# Shaping a minibinder against a phage tail protein

The target is a phage tail protein, modeled with this sequence: MAMTLPNGSTVFIATEMEAEKPFTGASNAAECVLTATAHGLQNGDYILVNSGWGDLNGCVFKVGDVQANTVKLIGIDTTNLTRFPAGSGGGTLSKIKTWQQLLQILEYSTSGGEQQYYDYAFMEDGISRQLPTTVSPTQISISLGDDPTLPGYQAAVKASRAGKQVPLRLNLKNGSVVVYNGYLSVNETPTTTMNEGMKIQASYAMNGRPNRYLG

The starting design is a 93-residue minibinder: GYWREKAELVRTYVETFRQALELRLGQRNAYLISRAIFRDVQFPGNERLRREYERILRRIKYASTEEARRLVRRLVEILEEYLRIVEEKARHQ

Folding the sequences together gives this model.
């Protein structure tokens, strides 16, 4: 399954992050609250979280309701104690300081993230049913114009060469923001086909779930 | 000064570990928290405690939950020893 970006959407990658800070607690609540002494965050900041809870680990969140020693993960429900065992959610957070826009995006599409199922039926009724198993990895395919003078191009190549996860932010035309964490891979060999300008191909392998925010 | 600020940092992280231990510390969050504290404290002026902390941190990475809790209690002892050293340096600053 692939989706294309509507015109007017913009894409950013993170180029600078603050050092990790510990947080001791993650609440089981309709909106998860992190306990992090003197965290220094402000409402609207984006943070990369590494958590003892696998479902929050390696994900990017927008924060709100900032207090001196606590911060809320906007929109993140952690009330399911099977997914979020009480007391074990602590970890580290890192503020994303700088985002760099990728200009000249020619194509942006997503695929994967599909729930895998095991088909079965009971003999008594013959009704086909499914059990969820695993979720396929999500990939983002990005084609960029080949202009190595652009800061976004340079940032993407740098992130690819570093081989480390890099947060990605998508600003949709309707004002929604989607944030991801994952690995960016850039093929620095430009494609030169007849009747097309030069472009480079990048792929982004998501790590963890994306999070969407309304403005 | 420098050593007073370091003492405040170390004291904060002693309390951070004590809070984490009270909250049913799991192996994964024990490792993450311990690693962040290691990188922030850095143990200037005391390579022995730095190495001891780092050795224990590496053991936490592969420990069971109960072993990780025991190892974090050892890290608290290391930080408390370092805090006494840093507080003494701050008195001479």
């Amino acid at each position: 399954m692939a989706m294309t970006l509507p015109n007017g959407s913009t894409v950013f990658i993170a180029t600078e992050m603050e050092a990790e800070k510990p947080f001791t607690g993650a609440s089981n609540a309709a909106e998860c609250v992190l306990t992090a002494t003197a965290h220094g965050l402000q409402n609207g900041d984006y943070i990369l979280v590494n958590s003892g809870w696998g479902d929050l680990n390696g994900c990017v969140f927008k924060v709100g309701d900032v207090q001196a020693n606590t911060v809320k993960l906007i929109g993140i429900d952690t009330t399911n104690l099977t997914r979020f065992p009480a007391g074990s959610g602590g970890g580290t957070l890192s503020k994303i300081k700088t985002w760099q826009q990728l200009l000249q995006i020619l194509e942006y599409s997503t695929s994967g993230g599909e729930q895998q199922y095991y088909d079965y039926a009971f003999m008594e009724d013959g009704i086909s049913r499914q059990l969820p198993t695993t979720v396929s990895p999500t990939q983002i395919s990005i084609s960029l114009g080949d202009d190595p003078t652009l800061p976004g191009y340079q940032a993407a190549v740098k992130a690819s060469r570093a081989g480390k996860q890099v947060p990605l932010r998508l600003n949709l035309k309707n004002g929604s923001v989607v944030v991801y964490n994952g690995y960016l891979s850039v093929n620095e060999t430009p494609t030169t086909t007849m009747n097309e300008g030069m472009k480079i191909q990048a792929s982004y392998a998501m790590n963890g779930r994306p999070n969407r925010y309304l403005g | 000064g420098y050593w007073r600020e370091k003492a405040e940092l170390v004291r904060t992280y002693v309390e951070t570990f004590r809070q984490a231990l009270e909250l049913r510390l799991g192996q994964r969050n024990a490792y993450l928290i311990s690693r962040a504290i290691f990188r922030d404290v850095q143990f200037p002026g005391n390579e022995r405690l730095r190495r001891e902390y780092e050795r224990i941190l590496r053991r936490i990475k592969y420990a069971s939950t109960e072993e990780a809790r025991r190892l974090v209690r050892r890290l608290v002892e290391i930080l408390e020893e370092y805090l006494r050293i840093v507080e003494e340096k701050a008195r001479h600053q």

All structures here are computed rather than measured, so every effect on binding is a prediction.

## Helix 1 and the target strand

Candidate 1 carries Q19→I in the binder's first helix, where the glutamine rests against target T24 and hydrogen-bonds to it. The mutation is predicted to be strongly deleterious, and the starting design remains the current lead. No reliable bound arrangement emerges. Isoleucine branches close to the backbone and has no polar tip, so it may match the threonine poorly in both shape and chemistry.

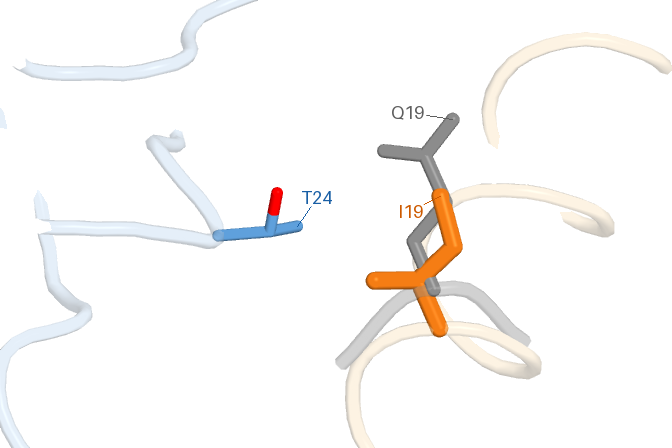
Q19→I is shown beside target T24, with the old side chain gray, the new one orange and the target blue. In every panel, a dashed line is a polar contact in that particular model; a bond that most other predictions lack is treated as absent in the text.

Candidate 2 combines Q19→I with L23→K in the following loop, replacing two residues that touch target T24. By the model, it is far less likely to bind. Its position on the target is uncertain: the lysine does not rescue I19, and any cost of its own is hidden.

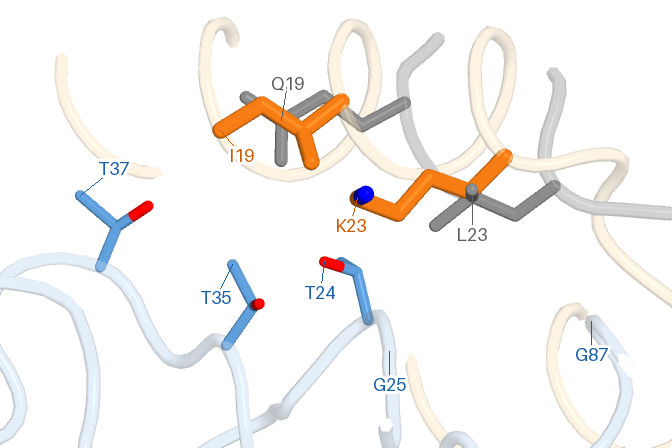
L23→K and Q19→I are shown with target T24, G25, T35, T37 and G87.

Candidate 3 makes T16→I, at another helix 1 residue lying against target T24. The change is predicted to be neutral and is not kept. I16 touches both target P22 and T24, while binder R28 loses a hydrogen bond to the target S51 backbone. The site seems to tolerate either β-branched side chain, with or without a hydroxyl.

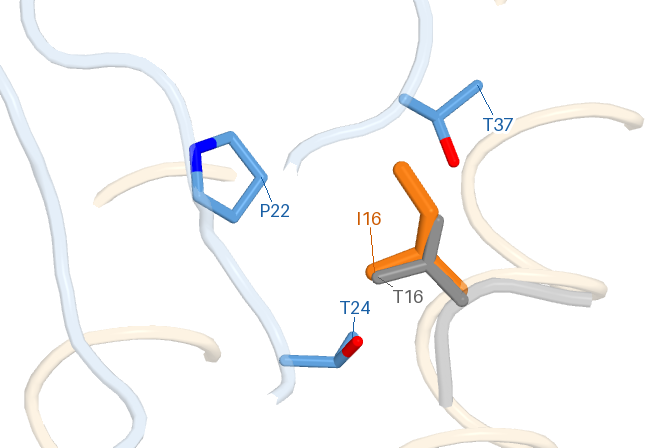
T16→I is shown with target P22, T24 and T37.

Candidate 4 introduces V14→I, at a helix 1 position with no persistent target contact. It is predicted to be beneficial and becomes the current lead. I14 also stays clear of the target, and binder R28 again loses its bond to target S51, so the contacts do not explain the gain.

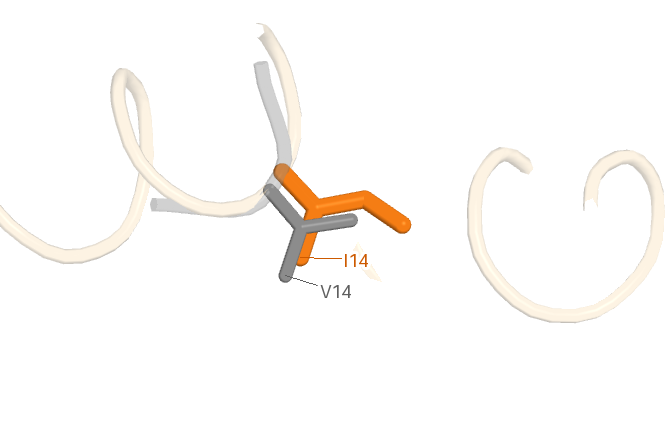
V14→I is shown with no target residue near enough to draw.

Candidate 5 repeats Q19→I in this lead, where the glutamine touches target T24 without a steady hydrogen bond. Binding becomes much less likely, by the model. No dependable complex forms, which suggests that glutamine's shape matters as well as its polarity.

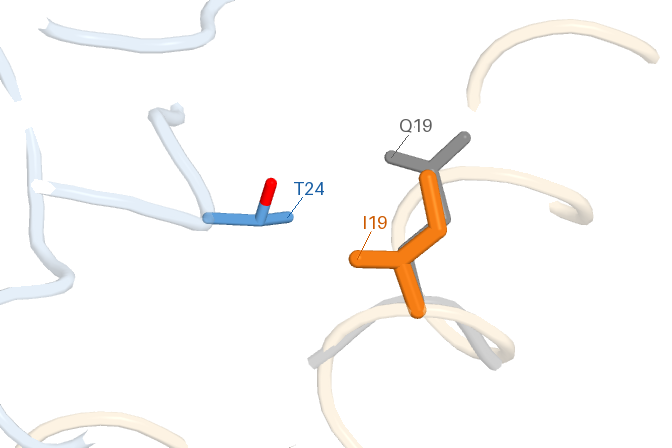
Q19→I is shown next to target T24.

Candidate 6 pairs Q19→H, beside target T24, with I33→T in helix 2, where isoleucine contacts target P22 and G91. The pair is predicted to be strongly deleterious. The model cannot place the binder with confidence. A rigid ring may substitute poorly for glutamine, and threonine offers less nonpolar surface than isoleucine, but the two effects cannot be separated.

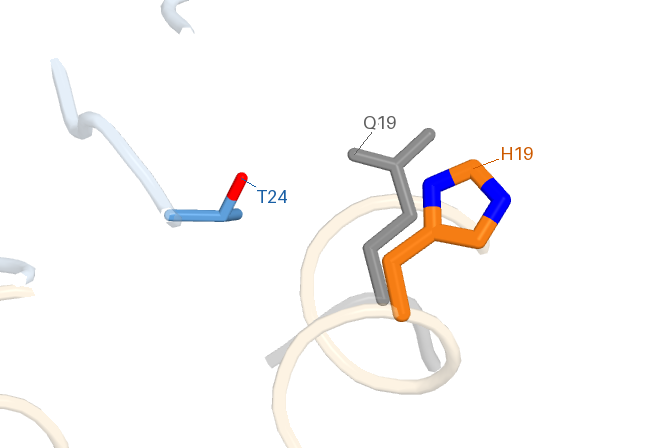
Q19→H is shown near target T24, with the variant laid onto the earlier design's pose.

## The connecting loop and its flanking helices

Candidate 7 makes L25→Y in the binder loop, where leucine only grazes target G87. The model finds it far less likely to bind. There is no trustworthy pose to inspect, though the aromatic ring may be too bulky for this spot.

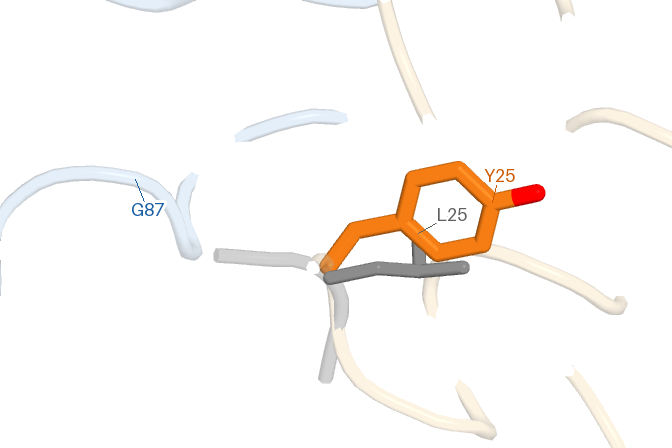
L25→Y is shown beside target G87.

Candidate 8 alters helix 2 with L32→Q and A36→V. L32 lies against target N50, S51 and G91, while A36 brushes target E20, P22 and T92. Together the mutations are predicted to be highly deleterious. The binding geometry is left unresolved; burying a polar amide at 32 or crowding position 36 could each be responsible.

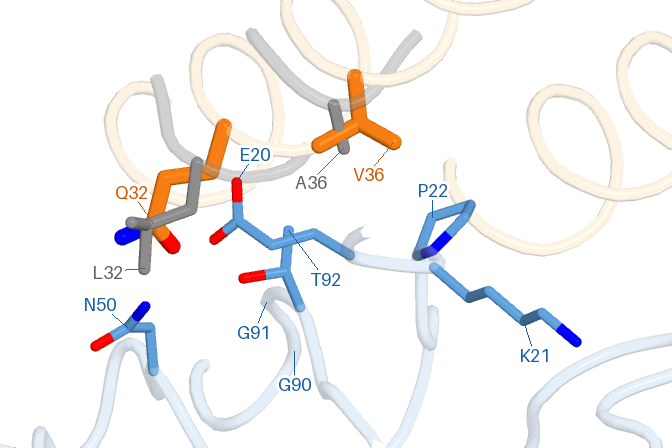
L32→Q and A36→V are shown with target E20, K21, P22, N50, G90, G91 and T92.

Candidate 9 applies L25→N to the leucine that skims target G87. By the model, it is more likely to bind, and it becomes the current lead, retaining I14. N25 hydrogen-bonds to the backbone of target T24 and G90, and its own backbone bonds to that of target G87. Elsewhere, binder T12 meets target T37, binder R28 trades packing against target G52 for hydrogen bonds to target S51 and N57, and binder L32 leaves S51. Glycine-rich loops leave their backbone accessible, so a short amide probably suits this one better than a hydrocarbon does.

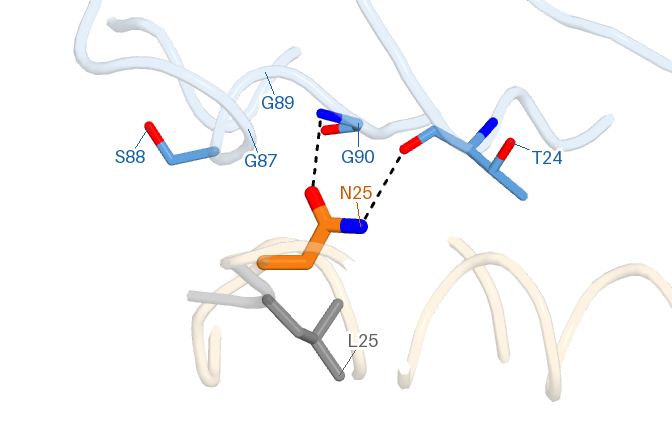
L25→N is shown with target T24 and G87 through G90.

Candidate 10 trims the loop with L23→G and N25→A. L23 touches target T24, and N25 bonds to target T24, G87 and G90. The predicted effect is strongly deleterious. G23 holds no steady contact and A25 scarcely reaches target G87, although binder A36 gains contact with target P22. Lost packing, lost hydrogen bonds and a more flexible loop may all contribute.

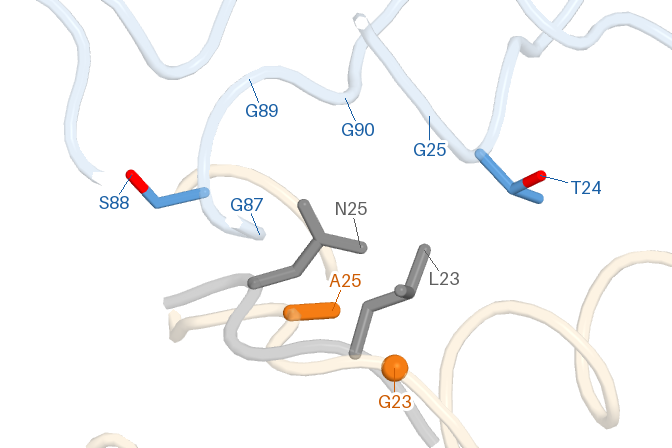
N25→A and L23→G are shown with target T24, G25 and G87 through G90.

Candidate 11 carries R24→G and N25→M. Binder R24 lies against target G87 and shares a backbone hydrogen bond with it, next to the bonds made by N25. This candidate is less likely to bind, by the model. G24 only brushes target G87 and S88, and M25 only G87. Binder R28 and N29 lose hydrogen bonds, while they and L32 gain packing. The extra packing apparently cannot replace the polar network, though neither mutation can be blamed alone.

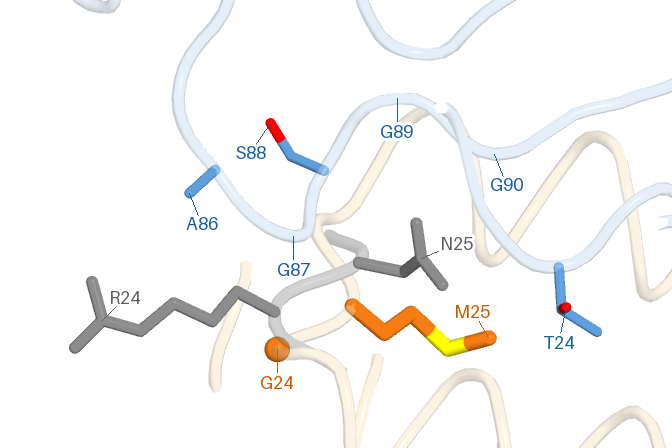
N25→M and R24→G are shown with target T24 and A86 through G90.

Candidate 12 makes Q19→I with N25 in place, where the glutamine both touches and hydrogen-bonds to target T24. Once more the mutation is predicted to be strongly deleterious. The binder finds no well-defined position, so the added loop bonds do not seem to make Q19 dispensable.

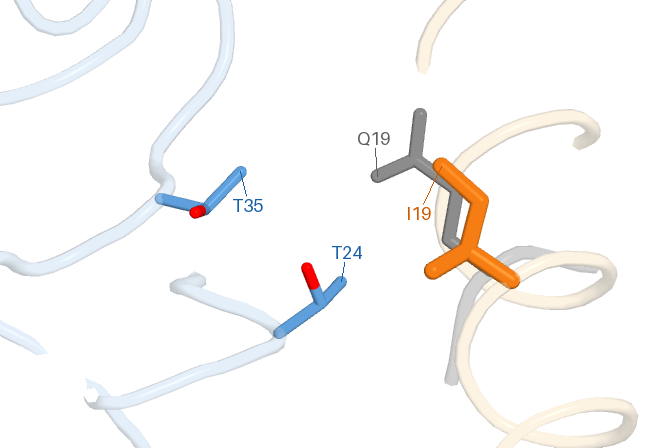
Q19→I is shown with target T24 and T35, with the variant superposed on the earlier design's pose.

## The binding faces of helices 1 and 2

Candidate 13 introduces R39→M in helix 2, replacing an arginine that forms a salt bridge with target E20. By the model, binding is far less likely. No credible complex is obtained. Methionine is long but uncharged, so the loss of charge pairing is the probable cause.

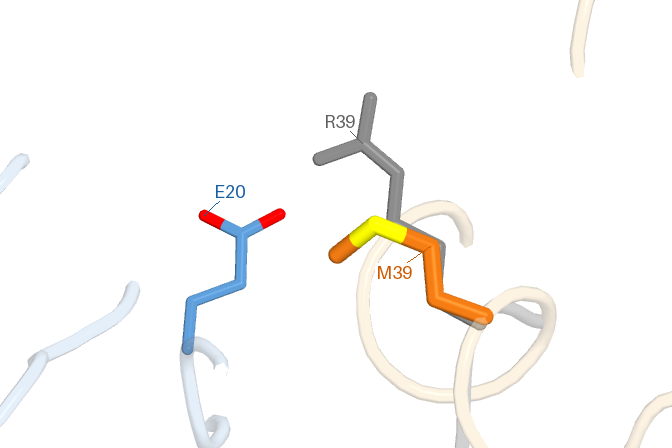
R39→M is shown near target E20, with the variant placed in the earlier design's pose.

Candidate 14 combines N29→S and A36→H in helix 2. N29 hydrogen-bonds to the backbone of target S88 and G90 and rests on G90, while A36 touches target E20. The combination is predicted to be strongly deleterious. S29 preserves the asparagine's contacts, and H36 reaches target E20, P22 and T92. Other helix 2 residues gain packing, but binder T12 and T16 lose contacts, and binder R24 loses its backbone bond to target G87. The larger histidine may tilt the binder, improving contact in one region at the expense of another.

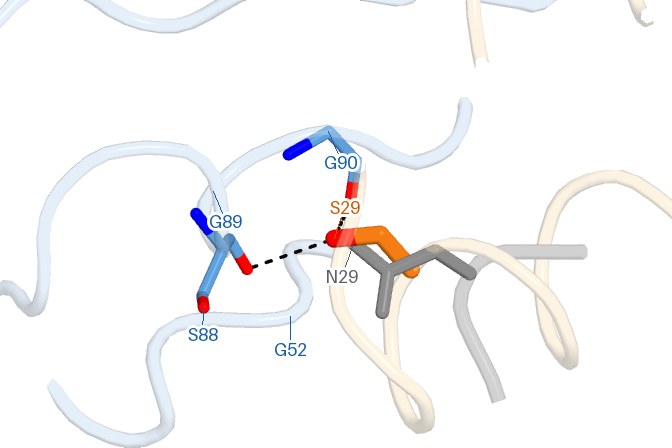
N29→S is shown with target G52, S88, G89 and G90.

Candidate 15 pairs N29→S, at the same site beside target S88 and G90, with E66→D in helix 4, which has no lasting target contact. It is predicted to be beneficial, and both mutations pass into the current lead. S29 keeps the earlier bonds and adds one to the target G52 backbone, while D66 remains outside the interface. Binder R28 gains packing against target G52 but loses its bond to target N57, and binder L32 regains target S51. A compact hydroxyl may fit more closely between the target loops, although a contribution from D66 cannot be excluded. The contrast also casts suspicion on H36 in candidate 14.

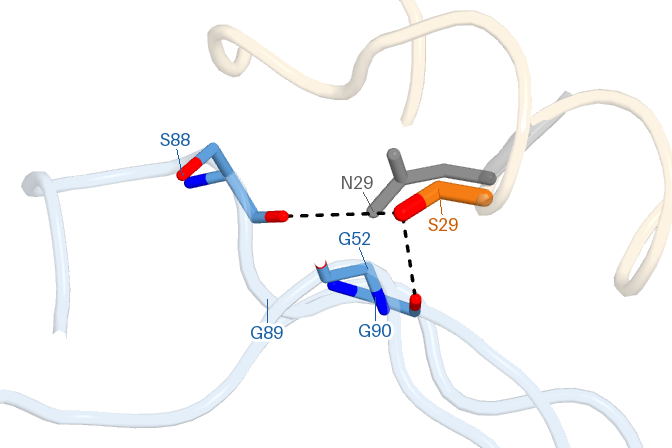
N29→S is shown among target G52 and S88 through G90.

Candidate 16 makes I33→Q, where isoleucine sits against target P22 and G91. The model makes it much less likely to bind. Yet Q33 retains both contacts and hydrogen-bonds to the target F23 backbone, and binder I37 now reaches target P22. The contacts alone do not explain the result; stripping water from a buried amide may cost more than the new bond repays.

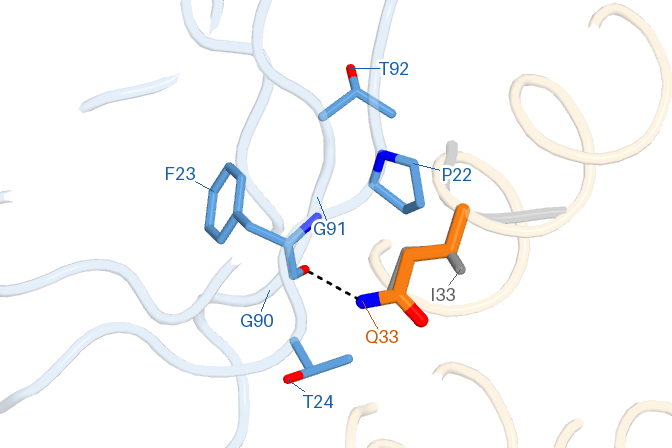
I33→Q is shown with target P22, F23, T24, G90, G91 and T92.

Candidate 17 carries Y13→I in helix 1, where tyrosine lies against target P22. The mutation is predicted to be highly deleterious. The bound arrangement becomes uncertain. Aromatic rings stack well on proline, and isoleucine probably lacks the necessary reach and flat face.

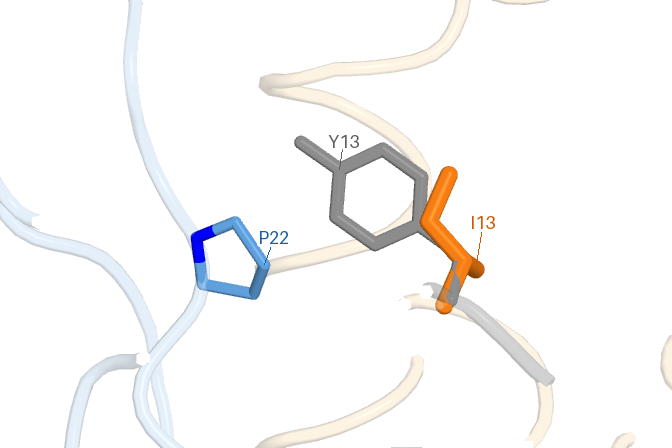
Y13→I is shown beside target P22, with the variant overlaid on the earlier design's pose.

## The whole interface

The best design is candidate 15, which carries V14→I, L25→N, N29→S and E66→D. By the model, it is far more likely to bind than the starting design, and its interface is confidently predicted.

Its sequence is: GYWREKAELVRTYIETFRQALELRNGQRSAYLISRAIFRDVQFPGNERLRREYERILRRIKYASTDEARRLVRRLVEILEEYLRIVEEKARHQ

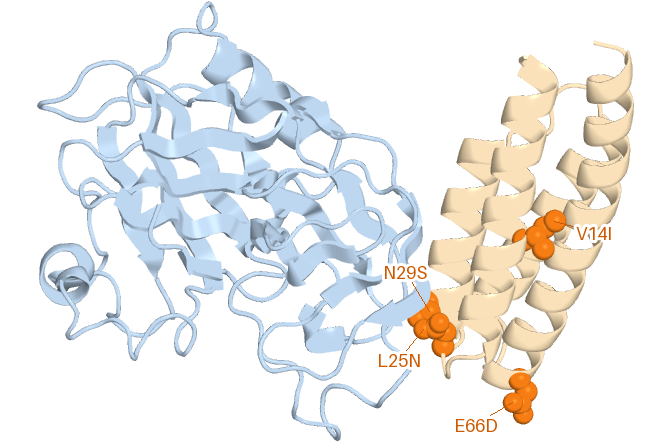
The final complex is shown with the target pale blue, the binder pale orange and the side chains that differ from the start as orange spheres.

The predictions favor a binder that meets the target's exposed backbone with short polar side chains. Asparagine at binder position 25 links target T24 to the glycine-rich G87–G90 loop, helped by the backbone of binder R24. Serine at 29, favored only in combination with D66, links that loop to target G52. Next to these, the predictions favor nonpolar packing: an aromatic Y13 on target P22, I33 on target P22 and G91, and probably L32 on target N50, S51 and G91.

They also favor keeping binder Q19 against target T24 and a positive charge at 39, which joins binder R35 in pairing with target E20. Binder position 16 accepts threonine or isoleucine, position 36 is probably best left small, and isoleucine at 14 is predicted to help without touching the target. The changes to avoid, by the model, are isoleucine at 13 or 19, a bulky ring at 25, a polar residue at 33, loss of charge at 39, and loop substitutions that introduce glycine while removing the amide of N25.